Tuning a minibinder against an ArsR family regulator

The starting design was a helical minibinder of 65 residues, modelled with its first helix lying along an ArsR family transcriptional regulator from Actinomycetota.

The target, possibly one domain of the protein: MDEVLRAVSDPTRRAILMLVRDGEVPAGEIAAHCPGISRSAVSQHLRILVMAGLLDVRRAGNRRLYRLRTAGLVEAAAFFDTLWSGPLARLKHAAEQEDGGPS

The starting binder: SNSAVEMALIRADLLLILKDPESSKEAKKKKAKEKAETAISKTSDEKDKKEIQEWYDKAIKAINQ

Structure prediction before any mutation:
């Protein structure tokens, strides 16, 4: 839950998501669009986005190619849509649905 | 229309405003209004504008709780 929201809170990770929204981008090209950030820091950002389920990575020879994981973005958006209410409001809503007739 | 990434990031921005433990309710409402207005001003698709408005309304309702 908070992993995905935290993953997209960082300005560099937001820029990476925007860069890859329309296709595969090699790791070197992503790094070139992140001036002032070390190659190792860019790799760490990419790992965070992969672990959050927002990017896929594949190898093509010596290169890593990143792309948006569409299913992960849909899942993240659906999860975000559950967060508008506080924890108590979500608990109250779930209890009301349990009281809804037969399974 | 906005990309799916843009629409997800607008949600995230409003949620981060809502969840900020250091801001007063009034500061949160001001930031959420500014964020939603900026996002809508950059949006040409009427369906997308309506979705952003709905997320803003949900954020305001939650802040008031």
């Amino acid at each position: 839950m908070d992993e995905v929201l935290r993953a997209v809170s960082d300005p560099t990770r937001r820029a990476i998501l925007m860069l890859v929204r329309d296709g595969e981008v090699p790791a070197g090209e992503i790094a070139a669009h992140c001036p002032g950030i070390s190659r190792s820091a860019v790799s760490q950002h990419l790992r965070i986005l992969v672990m959050a389920g927002l990017l896929d990575v594949r190898r093509a020879g010596n290169r890593r190619l990143y792309r948006l994981r569409t299913a992960g973005l849909v899942e993240a958006a659906a999860f975000f849509d559950t967060l508008w209410s506080g924890p108590l409001a979500r608990l109250k809503h779930a209890a009301e649905q349990e009281d809804g007739g037969p399974s | 229309s906005n990309s799916a990434v843009e629409m997800a990031l607008i949600r995230a921005d409003l949620l981060l405003i809502l969840k900020d433990p250091e801001s007063s309710k009034e500061a949160k409402k001001k930031k959420a209004k500014e964020k939603a207005e900026t996002a809508i001003s950059k949006t040409s698709d009427e369906k997308d504008k309506k979705e952003i408005q709905e997320w803003y309304d949900k954020a305001i309702k939650a802040i008031n709780q």

At one end of the site, binder Val5 and Leu9 rested around the target's Met18. Further along, binder Arg11 and Leu15 met the target's Phe80 and Trp84, while Trp55 and Lys58 reached Trp84 from the binder's third helix. All structures here were computed, and the effect of each mutation was inferred from those predictions rather than measured.

Under A8V+R11M+W55Y, predicted affinity fell sharply. Binder Val8 settled against target Leu73, and Tyr55 still met Trp84. Binder Met11, being uncharged, could not keep arginine's salt bridge to target Asp81, and it also left Trp84. Those losses may have mattered, though Lys58 picked up the bridge and the three mutations could not be separated.

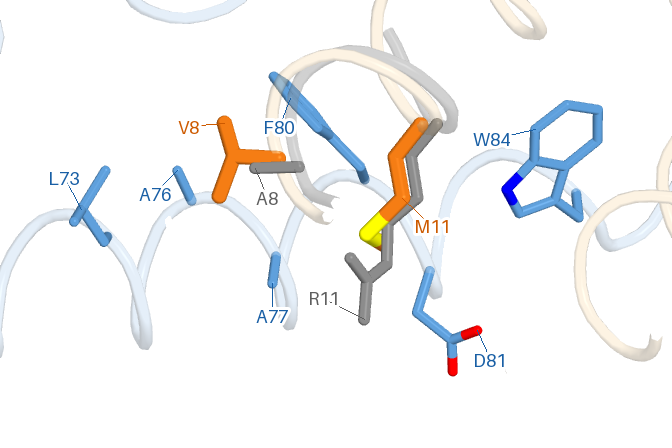
R11M and A8V near target Leu73, Phe80, Asp81 and Trp84, with old side chains gray, new ones orange and target residues blue. Throughout, dashed lines are the polar contacts of just the one model drawn; the text follows the consensus of the predictions, so the two can differ.

Versus the baseline, still the starting design, R11K+K58H+A59L was predicted to bind far worse. Binder Lys11 kept the salt bridge to target Asp81 but no longer lay against Phe80 and Trp84, while His58 and Leu59 both touched Trp84. Keeping the charge pair was apparently not enough.

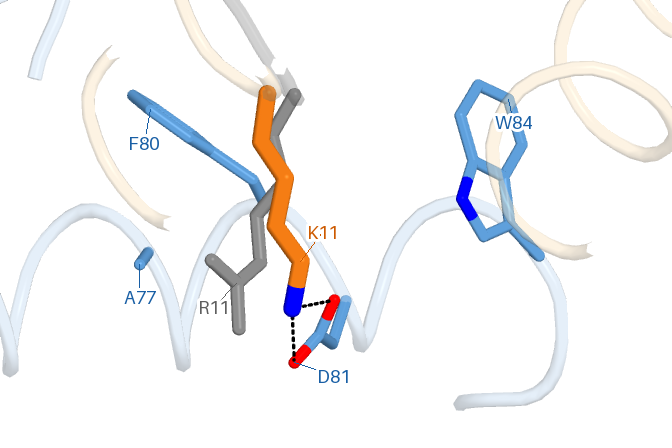
R11K beside target Phe80, Asp81 and Trp84.

With V5L+L9F, the binder was expected to hold the target more strongly. Binder Leu5 kept valine's neighbors, target Leu17, Met18, Arg21, Leu68 and Leu73. Binder Phe9 retained target Val8, Arg14 and Met18 and now reached Leu17 too. The larger side chains plausibly filled this mostly nonpolar patch better, and the pair became the baseline.

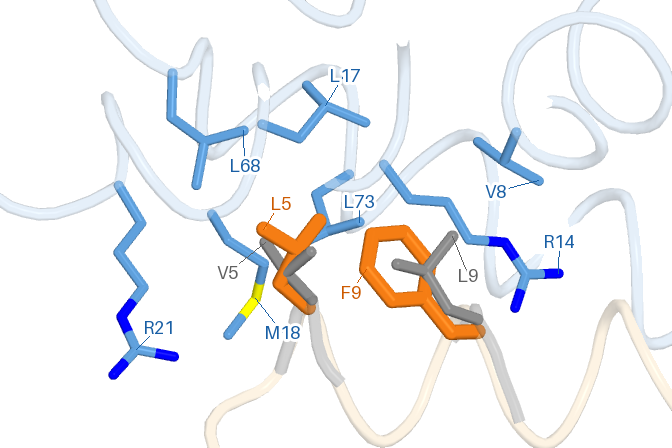
V5L and L9F among target Arg14, Leu17, Met18 and Leu73.

Under F9Y+L16V, computed affinity dropped steeply. Binder Tyr9 formed hydrogen bonds with target Arg14 but lost Val8, and the shorter Val16 kept target Leu5 while losing Ser9. The new polar contacts did not appear to pay for the lost packing.

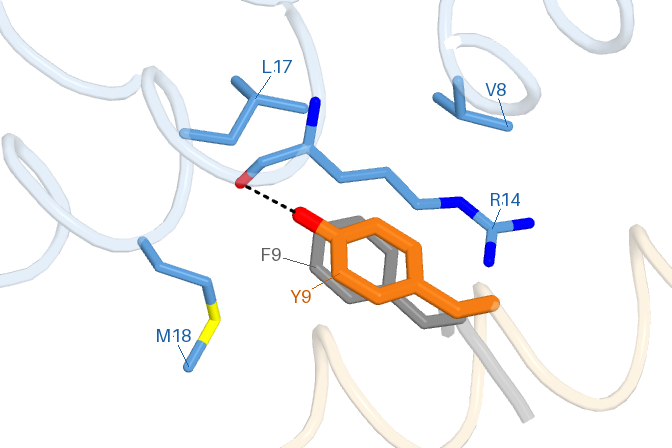
F9Y beside target Val8, Arg14, Leu17 and Met18.

Compared with the baseline, R11H was predicted to bind better. In that baseline, binder Arg11 had been hydrogen bonding to the backbone of target Ala77, with no bridge to Asp81. His11 kept the packing on Phe80 and Trp84 and hydrogen bonded to Asp81. A compact ring with polar nitrogens seemed to suit this meeting of aromatic and acidic groups, and it was carried forward.

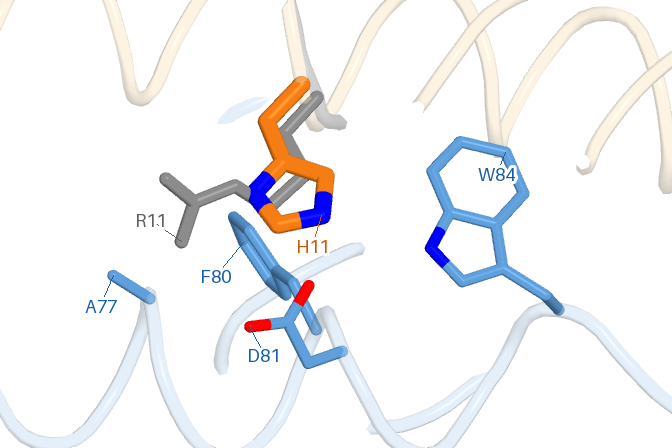
R11H among target Ala77, Phe80, Asp81 and Trp84.

With A4M+W55N+K61A, modelled binding was much weaker. Binder Met4 gained target Thr70 and Leu73, and position 61 made no lasting contact either way. Asn55 still touched target Trp84, but with a small polar group in place of a broad ring, and His11 lost its bond to Asp81. Either change could have outweighed the gain.

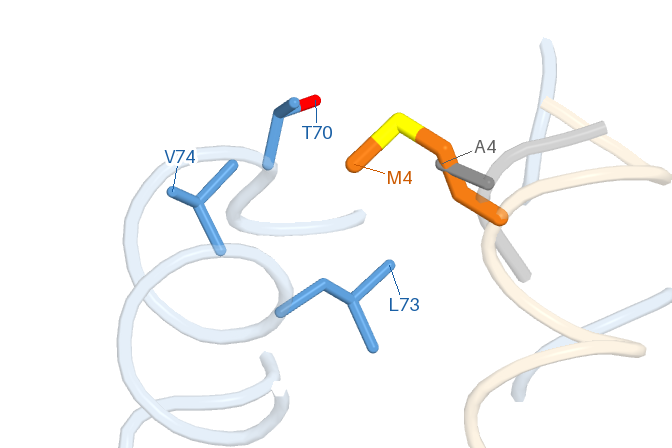
A4M near target Thr70, Leu73 and Val74.

Under A8L+K19F+K58Q, predicted affinity went up. Binder Ala8 had only grazed the target, whereas Leu8 lay against Ala76, Ala77 and Phe80. Binder Phe19 gave up lysine's hydrogen bond to the backbone of target Leu83 and nestled among Leu5, Leu83 and Pro87. Gln58 stayed on Trp84. Added nonpolar contact was a likely explanation, though no single mutation could be credited. All three entered the baseline.

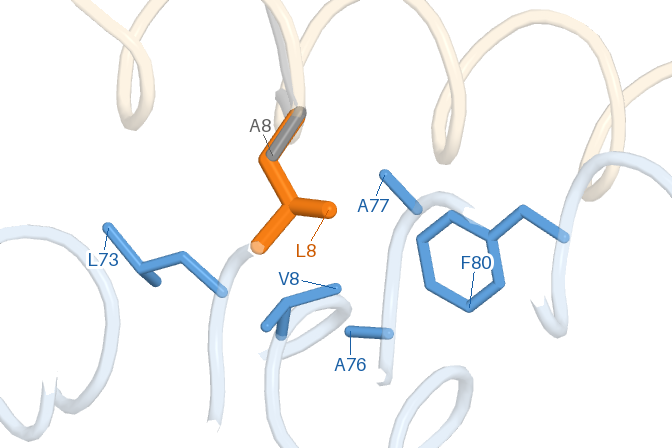
A8L beside target Leu73, Ala76, Ala77 and Phe80.

Against this baseline, F19Y was predicted to bind about equally well. Binder Tyr19 kept target Pro87 and traded packing on Leu5 and Leu83 for a hydrogen bond to the Leu83 backbone. The exchange looked roughly even, and Phe19 stayed.

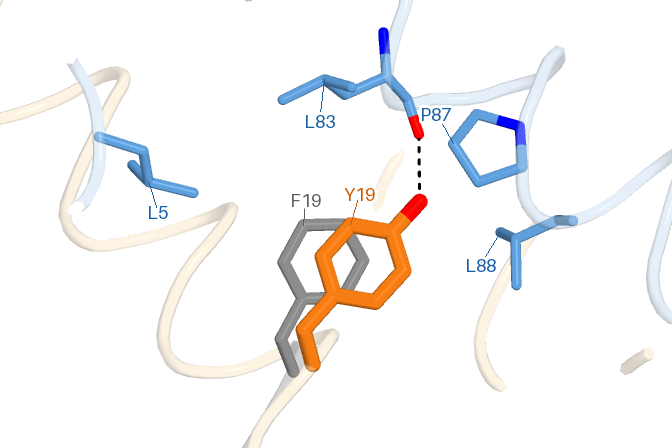
F19Y near target Leu5, Leu83 and Pro87.

With L14V+L15P, the binder was expected to bind far less strongly, and it could not be placed with confidence. Binder Leu14 had touched target Trp84, and Leu15 had sat among Leu5, Phe80, Leu83 and Trp84. Proline lacks the backbone hydrogen that a helix needs, so it may have disrupted this central stretch, although valine also favors helices less than leucine does.

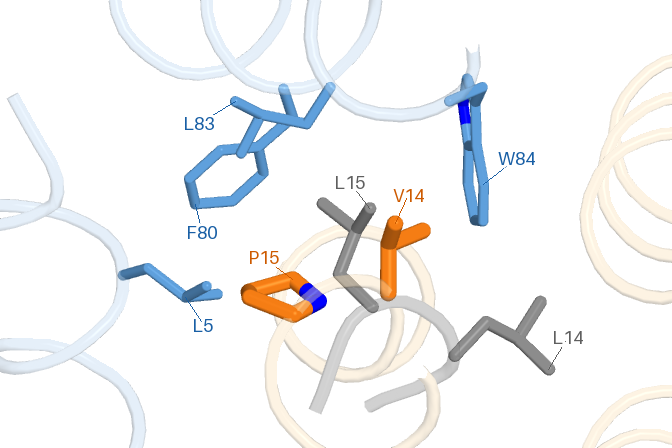
L15P and L14V laid onto the earlier design's pose, near target Leu5, Phe80, Leu83 and Trp84.

Under L5H, computed affinity fell a long way, and no reliable arrangement emerged. Binder Leu5 had rested on target Leu17 and Met18. The polar ring that suited position 11 was presumably a poor match for these greasy neighbors.

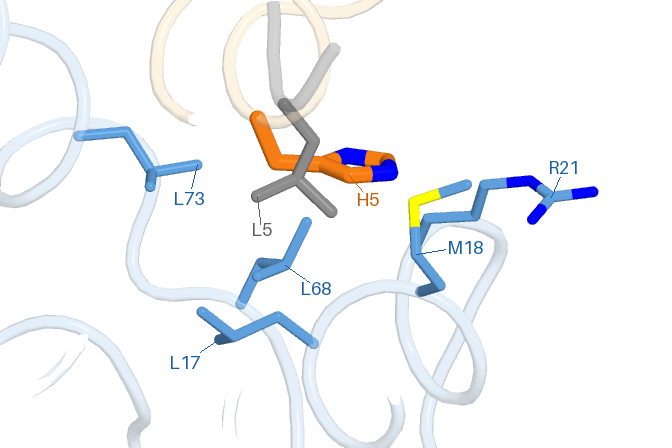
L5H near target Leu17, Met18, Arg21 and Leu73.

Versus the baseline, H11W+L15I was predicted to bind much worse. Binder Trp11 kept target Phe80 but left Asp81 and Trp84 for Gly86 and Pro87. Ile15 lost target Leu83, and binder Trp55 came off Trp84. A bulkier ring and a differently branched neighbor seemed to have unsettled the fit around that target tryptophan.

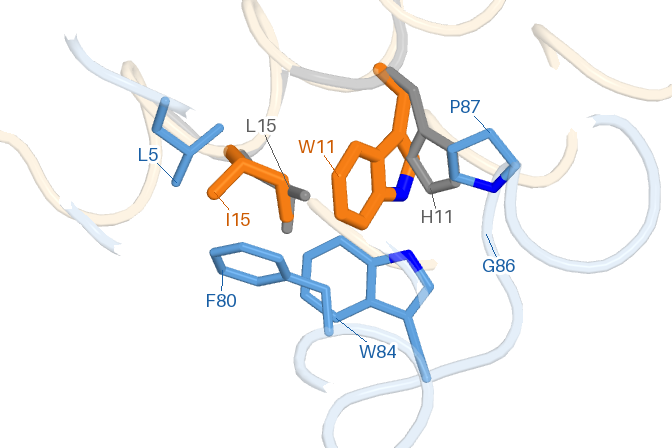
H11W and L15I with the old binder laid onto the new pose, near target Phe80, Trp84 and Pro87.

With L14Q+L16V+L18F, modelled binding was far weaker. Binder Gln14 and Phe18 both still met target Trp84, but Val16 again fell short of Ser9, and His11 lost its bond to Asp81. Both designs containing L16V had now fared badly, suggesting that leucine's reach was useful, though that mutation was never tested alone.

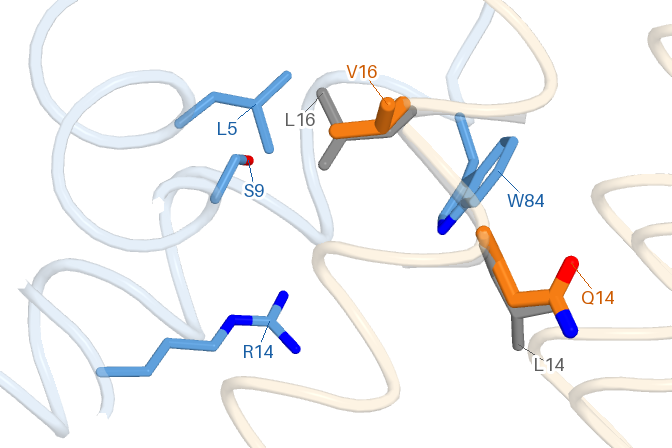
L16V and L14Q near target Leu5, Ser9 and Trp84.

Under H11I+W55I+Q65W, predicted affinity dropped sharply. Binder Ile11 lay on target Phe80 and Trp84 but had no polar group to offer Asp81. Ile55 presented less surface to Trp84, and position 65 stayed out of the interface. Binder Leu8, Leu16 and Phe19 also lost contacts, hinting at a general loosening.

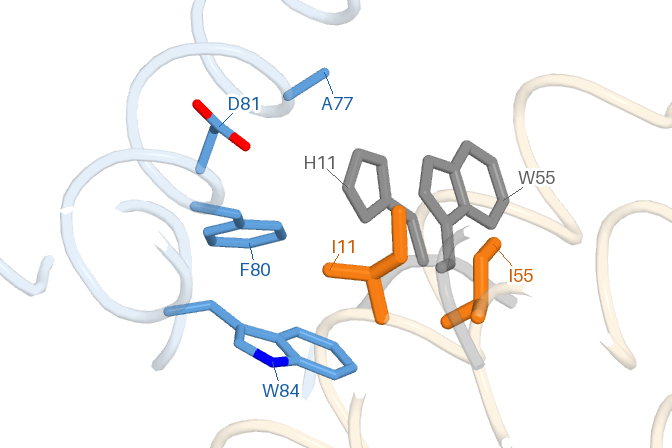
H11I and W55I near target Phe80, Asp81 and Trp84.

Relative to the baseline, F9E was expected to bind far worse, and its position on the target became uncertain. Glutamate might have paired with target Arg14, but binder Phe9 had also covered Leu17 and Met18. Swapping that ring for a charge probably cost more than any pairing could return.

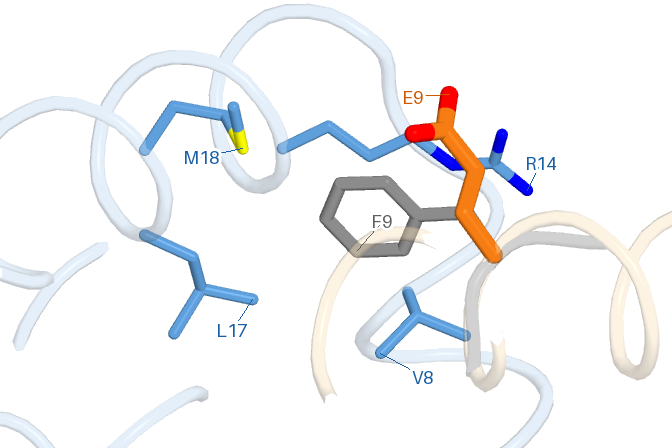
F9E laid onto the earlier design's pose, near target Arg14, Leu17 and Met18.

With Q58I, the binder was predicted to bind much less strongly. Binder Ile58 touched target Trp84 as glutamine had, and Leu18 gained Pro87. However, His11 lost its bond to Asp81 and Phe19 lost target Leu5. The damage may have been indirect, since the contacts at position 58 did not explain it.

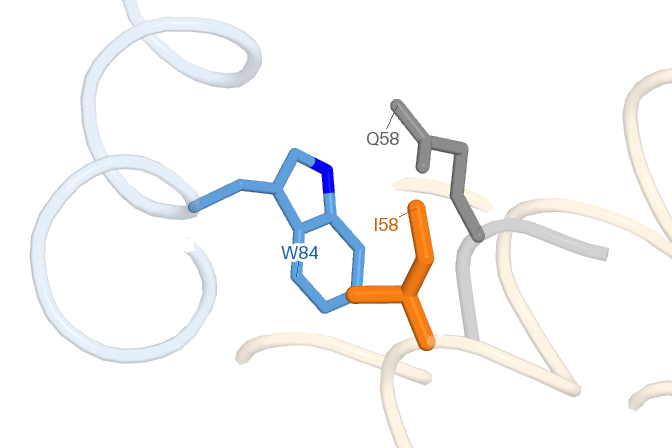
Q58I beside target Trp84.

Under L5D+L15F, computed affinity fell steeply, and the binder sat in a different orientation. Binder Asp5 had no lasting contact with the target. Phe15 left the Phe80 and Trp84 region for target Val8, Arg14, Leu17 and Met18. A charge at a nonpolar site, extra bulk at the center, or both could have driven the move.

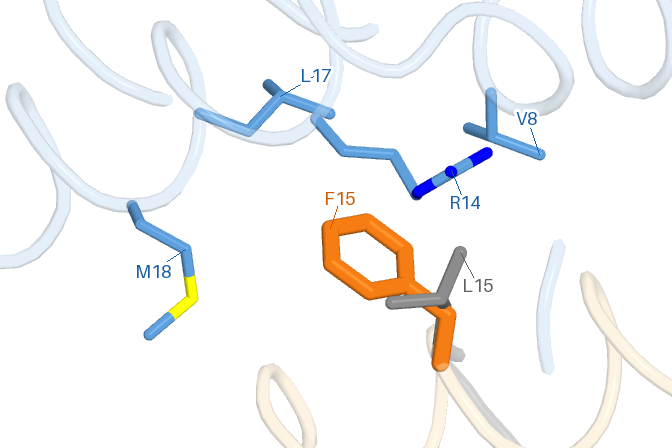
L15F with the old binder laid onto the new pose, near target Val8, Arg14, Leu17 and Met18.

Versus the baseline, L5A+W55L was predicted to bind far worse. Binder Ala5 only brushed target Met18 and Leu73, while Leu55 stayed on Trp84. Binder Leu8 gained target Leu54 and Leu73, but His11, Ala12 and Leu15 all lost packing. Smaller side chains at both ends may have let the helix shift.

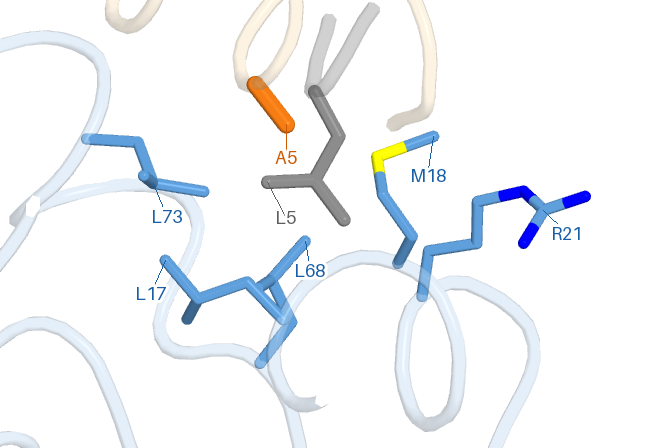
L5A near target Leu17, Met18 and Leu73.

With F9Y+H11N+L14Y, binding was expected to be much weaker, and the complex could not be modelled with confidence. The mutations altered binder Phe9 on target Leu17 and Met18, His11 on Phe80, Asp81 and Trp84, and Leu14 on Trp84. With both patches disturbed, the cause could not be assigned.

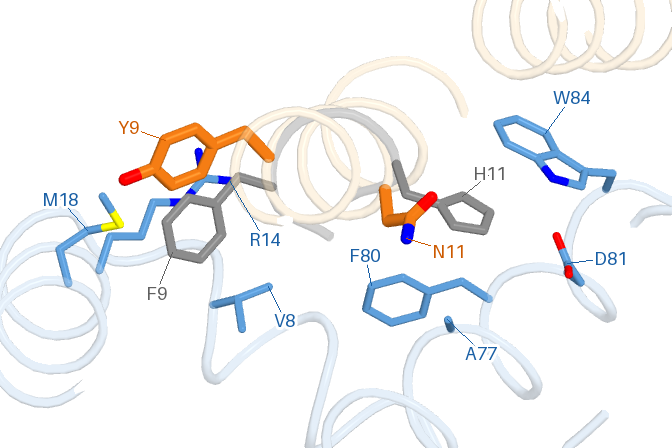
H11N and F9Y laid onto the earlier design's pose, near target Arg14, Met18, Phe80 and Asp81.

The best design overall therefore carried V5L+A8L+L9F+R11H+K19F+K58Q. It was predicted to bind far better than the start, with a confidently modelled interface.

Its sequence: SNSALEMLFIHADLLLILFDPESSKEAKKKKAKEKAETAISKTSDEKDKKEIQEWYDQAIKAINQ

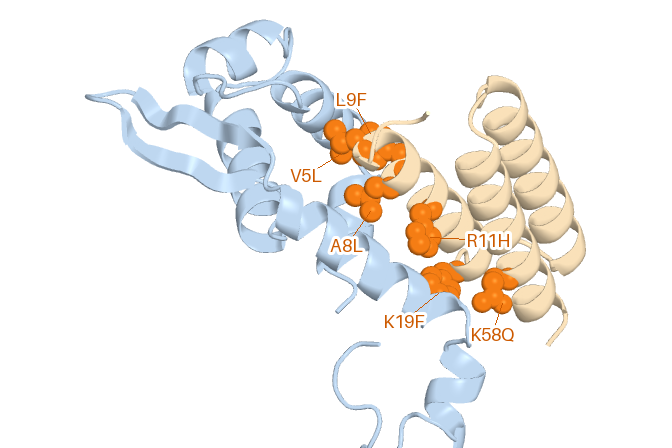
The final complex, with the target pale blue, the binder pale orange and side chains that differ from the start as orange spheres.

The predictions favored a largely nonpolar helix face spanning two patches of the target. At target Leu17 and Met18, they favored leucine at binder position 5 and phenylalanine at 9. Around target Phe80 and Trp84, they favored leucines at 8 and 15, with histidine at 11 to pack on the rings and hydrogen bond to Asp81. Binder Leu16 covered target Leu5 and Ser9, and either phenylalanine or tyrosine served at 19, beside Pro87. Binder Leu14, Trp55 and Gln58 flanked target Trp84, and Asp13 kept a salt bridge to target Arg14.

The clearest things to avoid, each tested alone, were histidine at binder position 5, glutamate at 9 and isoleucine at 58. Designs that shrank positions 5, 16 or 55, replaced His11, or put proline or another shape at 15 also fared badly in the predictions, though always alongside other mutations.